# Side-chain edits in a minibinder against MinC

The target was the probable septum site-determining protein MinC from Clostridia.

Target sequence: MSKELINIKGTRNGLVFYFNTKEGSFKEIQDILKEKFQESKGFFSDAKFIISPDNDLDEQQVKIIEEIILSNGLIKGQENKGTSHKGAPAPSFQVNDQTEYFTAVDNAVLISRSLRSGQKIYINGHAVIRGDVNPGAQVIATGSIVVMGTFRGLAHAGVHGDETAFVMAYRLRPTQIGIADKLSRSPENKEEAGYPEIAFVMDNHIVVEPFHTSRRKAVNL

Starting binder sequence: MSEEEQEKKLKEIEKQAEKIEEGDEEGLASLASMFIKFLRESPDLDYEIKNRLFKILAKYFKKNKKQ

A model of the two together, with the target as the first chain:
């Protein structure tokens, strides 16, 4: 497996971009970054970002990377060393602005916005979406995916082989679910459930069931 | 996991949820992490525990569909 050249991690102060300059050239990183933003189609707009200093990029290369990120609607973080926005009352800018759309604790990333058709995101960790995932949107995670809303898109949890990952939604109406190397497509005429559902791997197959309905343990144990 | 252990873990989750104030996105993320961990470690949760767990999430994570 080649190492991922770009990792984007959510923190309470915004997104942190990690660039693996030891495994990839600047041109490769630049191209992949543009592709990731093209795939997400504006999903990261208005998110704050910083670039992790753990890389071998020179000042000119950092500027090029920053311009790509800025052109996709993100806002550069404050650790920026006296920029044109210096000394502003930063807390007051946050008062009525939900700029903290991506907050991570441990391996979970809370995403407080919906995904629209055509948007595709990749989360290194568990993805928890406070919103809907519309038809034609895709959520890919190395861990589990939880949607506190209606999920109508494509989900792929445990994308690097974690079979213990699950996909859960308040209303689970996906076109397709992947968990690790297992795949399940929804039947075209499936009756829509009025309750939360969870999808997980059992006996090498993806199983979907009501979340809060008891899987009765045998009473004759 | 015994019912007593499940109840203890659920109460820990309830206590974390009670600490969450308006706009505390980090607290919500922590709650989500605990929820996922609990589910991954306890695939055979009792129905009553599952229902209470979901109600906690729904209360704090419901999407803002008003306006």
């Amino acid at each position: 497996m080649s190492k991922e050249l770009i990792n984007i991690k959510g923190t309470r102060n915004g997104l942190v971009f990690y660039f693996n300059t030891k495994e990839g050239s600047f041109k490769e990183i630049q191209d992949i970054l543009k592709e990731k933003f093209q795939e997400s189609k504006g999903f990261f707009s208005d998110a704050k970002f910083i670039i992790s200093p753990d890389n071998d990029l020179d000042e000119q290369q950092v500027k090029i990377i920053e311009e790509i990120i800025l052109s996709n609607g993100l806002i550069k973080g404050q650790e920026n060393k006296g920029t044109s926005h210096k000394g502003a009352p930063a807390p007051s800018f946050q008062v009525n602005d939900q700029t903290e759309y991506f907050t991570a604790v441990d391996n979970a990333v809370l995403i407080s916005r919906s995904l629209r058709s055509g948007q595709k995101i990749y989360i290194n960790g568990h993805a928890v979406i406070r919103g809907d995932v519309n038809p034609g949107a895709q959520v890919i995670a190395t861990g589990s995916i939880v949607v506190m809303g209606t999920f109508r898109g494509l989900a792929h949890a445990g994308v690097h082989g974690d079979e213990t990952a699950f996909v859960m939604a308040y209303r689970l109406r996906p076109t397709q679910i992947g968990i690790a190397d297992k795949l399940s497509r929804s039947p075209e005429n499936k009756e829509e459930a009025g309750y939360p559902e969870i999808a997980f791997v059992m006996d090498n197959h993806i199983v979907v069931e009501p979340f809060h309905t008891s899987r009765r343990k045998a009473v004759n144990l | 996991m015994s019912e007593e252990e499940q109840e203890k873990k659920l109460k820990e989750i309830e206590k974390q949820a009670e600490k969450i104030e308006e706009g505390d996105e980090e607290g919500l993320a922590s709650l989500a992490s605990m929820f996922i961990k609990f589910l991954r470690e306890s695939p055979d949760l009792d129905y009553e525990i599952k229902n209470r767990l979901f109600k906690i999430l729904a209360k704090y994570f419901k999407k803002n569909k008003k306006q």

All structures and effects described here are computed predictions, and none was measured in the laboratory.

## Step 1: L39I+K62A

The paired edit L39I+K62A was predicted to strengthen binding relative to the starting design. In the binder's second helix, Ile39 lay against target Phe166 and Phe211, as leucine had. In the third helix, Lys62 had lacked a steady partner, and Ala62 only grazed target Arg130. A beta-branched side chain may have fitted the aromatic surface better, or removing a positive charge near Arg130 may have helped, but the effects were not separated. Both edits were carried forward.

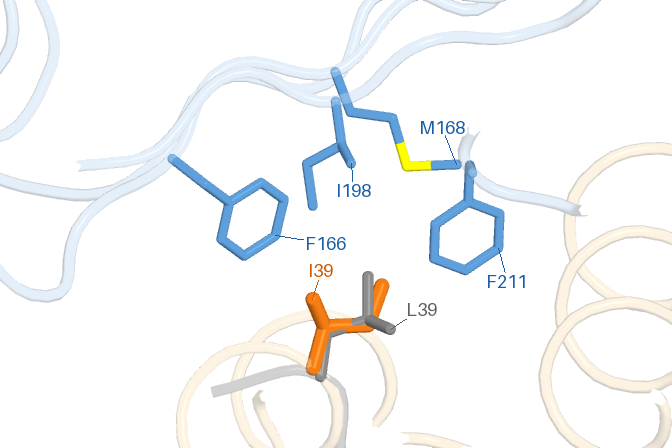
L39I beside target Phe166, Met168, Ile198 and Phe211, with the old side chain in gray, the new one in orange and target residues in blue. Throughout, dashed lines are the polar contacts of just the one model drawn; the discussion ignores those that don't recur across predictions.

## Step 2: K50W+A58N

Compared with the best design so far, K50W+A58N was expected to hurt. Binder Lys50, in the third helix, had touched target Phe211 and His212 and hydrogen-bonded to the Phe211 backbone. Tryptophan gave up that bond and met target Met168, Pro196 and Phe211. Binder Asn58 replaced alanine's faint contact with target Met148 by hydrogen bonding to Arg130. The binder shifted, and its Glu25 lost a salt bridge to Arg130, so the new contacts may have come at the expense of existing ones.

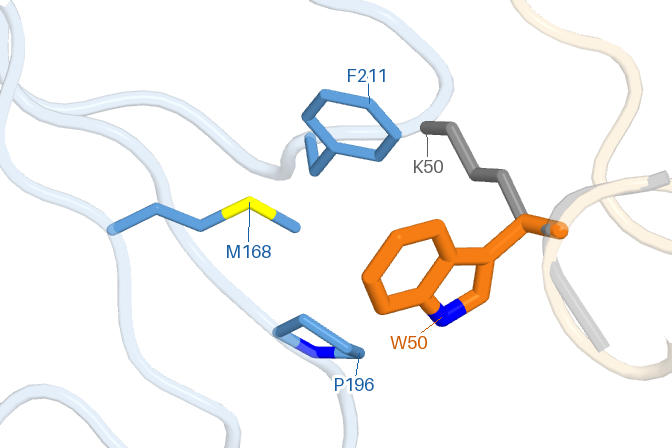
K50W near target Met168, Pro196 and Phe211, with the old binder laid onto the new pose.

## Step 3: E25L+K50H

E25L+K50H was predicted to diminish binding. Binder His50 preserved the contacts of lysine, whereas Leu25, in the second helix, exchanged the salt bridge with target Arg130 for contact with target Glu100, and the binder moved. Trading a charge pair for a hydrophobic group beside an acid is a plausible cost, although the histidine may also have contributed.

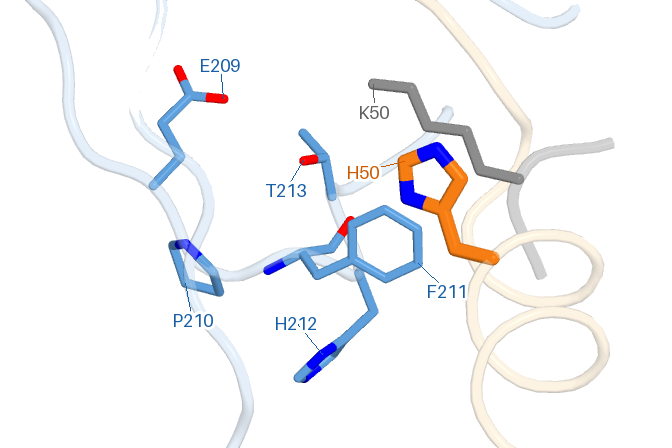
K50H alongside the target segment from Glu209 to Thr213.

## Step 4: L28F

The single edit L28F was predicted to be severely damaging. Leu28, in the binder's second helix, had only brushed target Leu110 and Arg130, and phenylalanine engaged both more fully. Meanwhile, binder Lys63 lost its contact with target Gly131 and its salt bridge to Asp132. The ring may have crowded this part of the interface, making closer local contact a poor bargain.

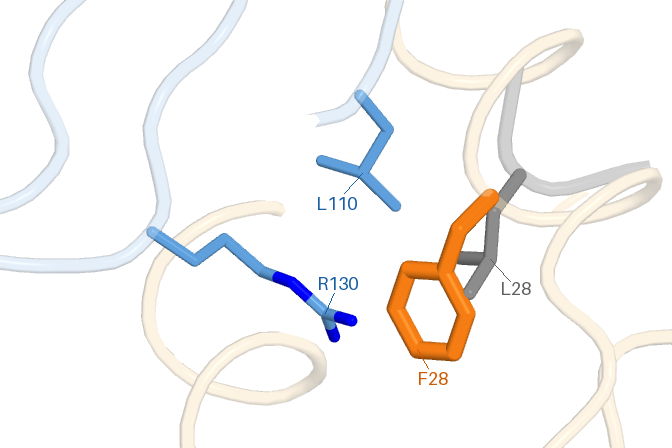
L28F beside target Leu110 and Arg130.

## Step 5: K50L

Binding was predicted to strengthen with K50L. Binder Leu50 surrendered lysine's hydrogen bond and settled against target Met168 and Phe211, nonpolar partners that probably suited an uncharged aliphatic side chain. As the binder repositioned, its Tyr47 gained a hydrogen bond to target Glu209, and both Tyr47 and Asn51 reached Phe211, although binder Ile39 lost touch with that ring. K50L joined the best design so far.

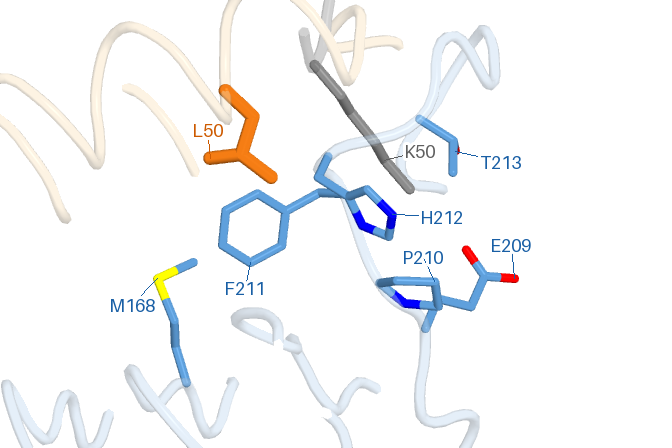
K50L with target Met168 and the segment from Glu209 to Thr213.

## Step 6: E22T+I36W

E22T+I36W was expected to hurt greatly. The binder could no longer be placed reliably on the target, so the new contacts were unknown. Its loop residue Glu22 had made no lasting contact, whereas Ile36, in the second helix, had nestled among target His126, Val146 and Phe166. Overfilling this site with tryptophan is the likelier explanation, though neither edit was examined alone.

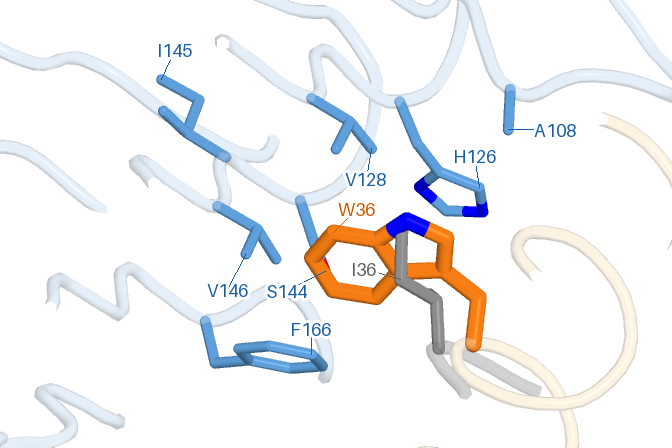
I36W among target His126, Val128, Val146 and Phe166, with the variant laid onto the earlier design's pose.

## Step 7: N64Y

N64Y was predicted to be tolerated, leaving binding about the same. At this third-helix position of the binder, asparagine and tyrosine both hydrogen-bonded to target Arg130 through their backbone, which may explain why the side chain mattered little. The edit was not retained.

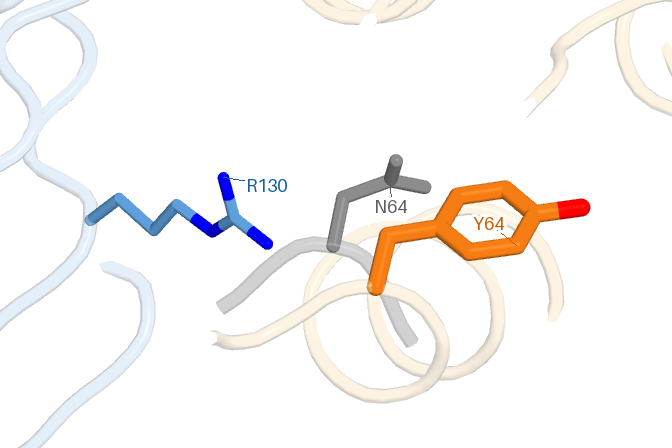
N64Y next to target Arg130.

## Step 8: L50Y+K65N

The combination L50Y+K65N was predicted to weaken binding sharply. Binder Tyr50 kept leucine's contact with target Phe211 but lost Met168, while binder loop residue 65 swapped a glancing contact with target Arg130 for one with Tyr170. The binder shifted, undoing the contacts its Tyr47 and Asn51 had gained in step 5. A bulky ring may fit position 50 poorly, consistent with step 2, but a second edit was present each time.

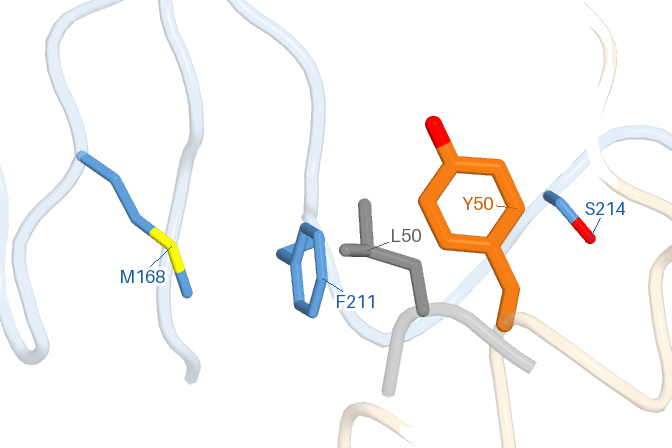
L50Y near target Met168, Phe211 and Ser214.

## Step 9: S30K+L45M

S30K+L45M was predicted to boost binding. In the binder's second helix, Ser30 had scarcely reached target Val105; the longer lysine rested against it and formed a salt bridge with target Asp106. In the binder's loop, Met45 lightly touched target Gly10 and Thr11, where leucine had lacked a steady contact, and nearby binder Pro43 gained a backbone hydrogen bond with target Asn13. The charge pair offers the simplest explanation, but a better-seated loop could also have mattered. Both edits were kept.

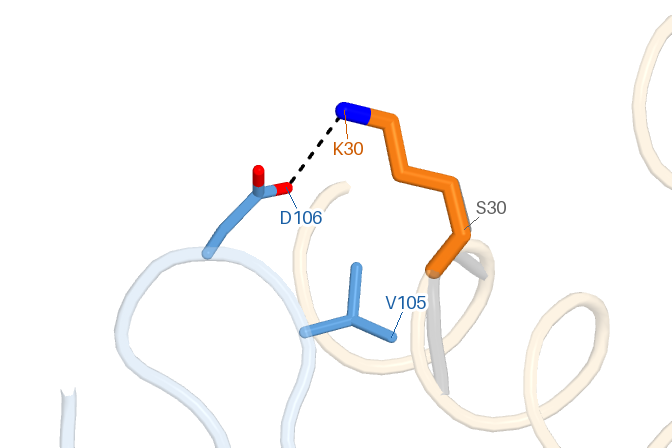
S30K beside target Val105 and Asp106, with the old binder laid onto the new pose.

## Step 10: F54E

Against the updated best design so far, F54E was predicted to be highly damaging. Phe54, in the binder's third helix, had covered a patch formed by target Met148, Met168, Tyr170, Pro196 and Phe211. In a shifted pose, glutamate retained Pro196 and Phe211 and hydrogen-bonded to target His212. That bond probably could not repay the lost packing and the cost of drawing a charge out of water onto a hydrophobic surface.

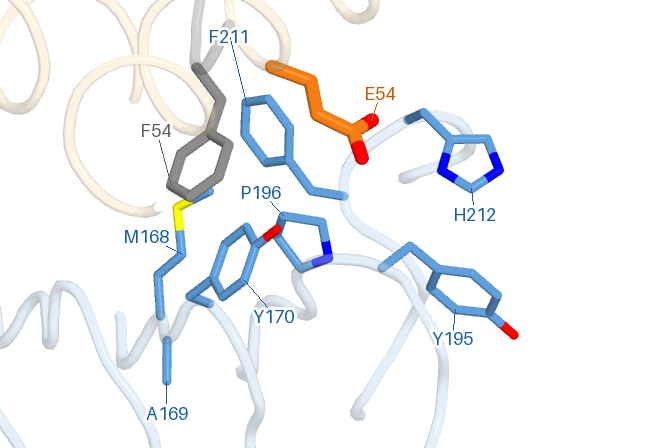
F54E amid target Met168, Tyr170, Pro196, Phe211 and His212.

## Step 11: F54E+N64Y

Together, F54E+N64Y were expected to hurt substantially. Binder Glu54 again bonded to target His212 while abandoning most of the hydrophobic patch. Binder Tyr64 now lay against target Arg130, Gly131 and Gly149 and hydrogen-bonded to the Asp132 backbone. Given steps 7 and 10, the damage most likely came from F54E, and the tyrosine's added contacts did not rescue it.

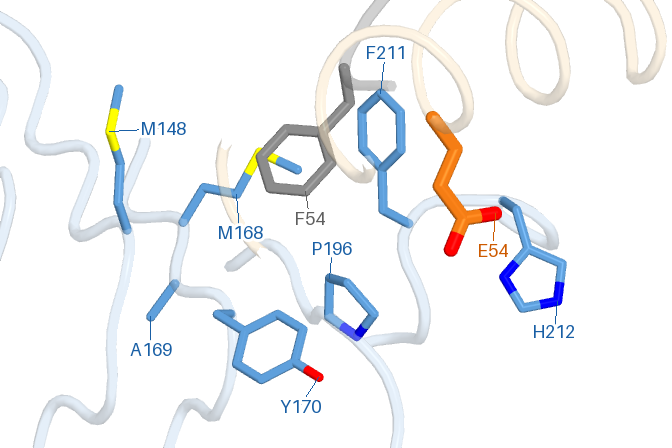
F54E with target Met148, Met168, Tyr170, Pro196, Phe211 and His212.

## Step 12: A29Y+F54M

Binding was predicted to diminish drastically with A29Y+F54M. No dependable arrangement of the complex emerged. Binder Ala29, in the second helix, had sat close against target Thr103, Val105 and Leu110, where tyrosine may have found no room. Flexible methionine may also have been a poor substitute for the flat ring of binder Phe54, and either edit could have been responsible.

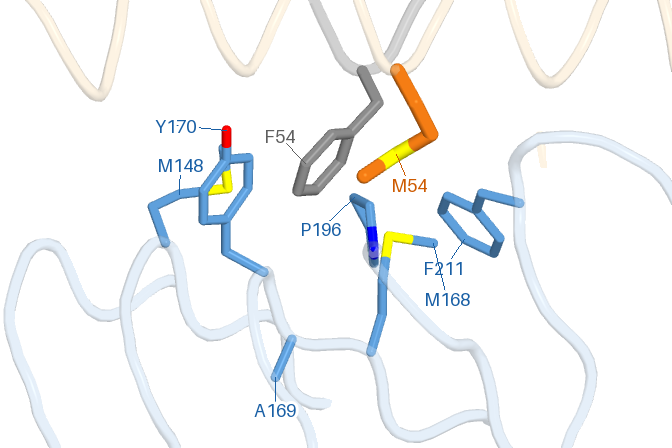
F54M near target Met148, Met168, Tyr170, Pro196 and Phe211.

## Step 13: L28I

L28I was predicted to weaken binding. Binder Ile28 leaned more firmly on target Leu110 but no longer skimmed Arg130. Despite some gains elsewhere, binder Glu25 lost a hydrogen bond to target Ser112, and binder Glu3 a salt bridge to target Lys9. Taken with step 4, this suggests that leucine's shape let the surrounding interface settle, even though its own contacts were light.

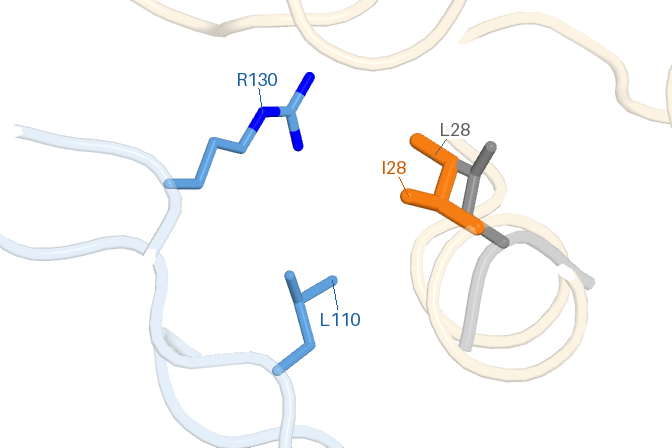
L28I beside target Leu110 and Arg130.

## Step 14: N64E

The edit N64E was predicted to be essentially neutral. Binder Glu64 lost the backbone hydrogen bond to target Arg130 and found no steady partner, while binder Ile39 gained contact with target Met168. As in step 7, position 64 appeared to contribute little, and asparagine was retained.

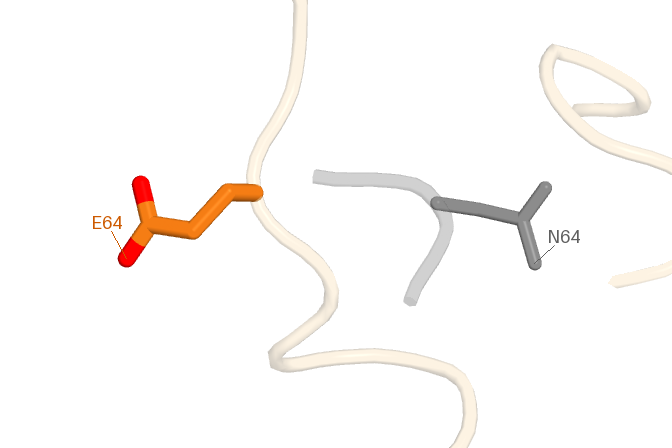
N64E with the old binder laid onto the new pose and no target residue near enough to be drawn.

## Step 15: R40E+Y47L

R40E+Y47L was predicted to be very damaging. Arg40, in the binder's second helix, had formed a salt bridge with target Asp162 and hydrogen bonds to Ser144 and Thr164; glutamate instead put a like charge beside Asp162. Binder Tyr47 had spanned target Gly10 to Arg12, Glu209 and Phe211, whereas leucine touched only Phe211 and Arg215. Backbone hydrogen bonds to target Arg12 also disappeared. Charge repulsion and loss of the bridging ring probably both contributed, in unknown proportions.

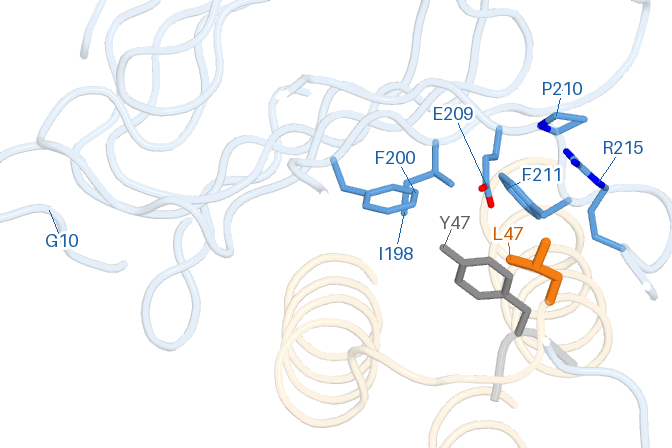
Y47L among target Gly10, Glu209, Phe211 and Arg215.

## The final design: S30K+L39I+L45M+K50L+K62A

The best design overall was the one reached in step 9. It was predicted to bind far better than the starting design, and its interface was modelled with confidence.

Final binder sequence: MSEEEQEKKLKEIEKQAEKIEEGDEEGLAKLASMFIKFIRESPDMDYEILNRLFKILAKYFAKNKKQ

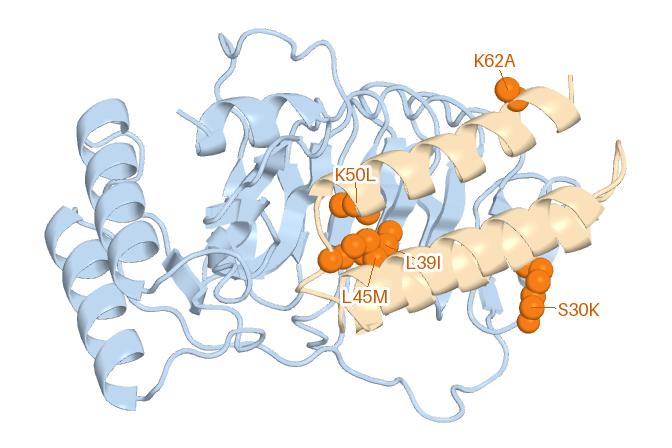
The final complex, with the target in pale blue, the binder in pale orange and side chains that differ from the start as orange spheres.

For this target, the predictions favored a hydrophobic face spread across the binder's second and third helices. Its clearest requirement was Phe54, over the target patch around Met168, Pro196 and Phe211, supported by aliphatic Leu50. Binder Phe35, Ile36, Ile39 and Phe61 extended this face, with leucine preferred at position 28 and a small residue apparently suited to position 29.

Around this core, the favored design matched charges: binder Glu25 with target Arg130, binder Lys30 with target Asp106, and binder Arg40 with target Asp162. Binder Tyr47 supplied both a ring and a hydrogen bond to target Glu209, while position 64 was permissive. The predictions argued against an acid at position 54 and against a ring or beta-branching at 28. Less certainly, because the evidence came from paired edits, they also disfavored large aromatics at 29, 36 and 50 and the loss of the charge pairs at 25 and 40.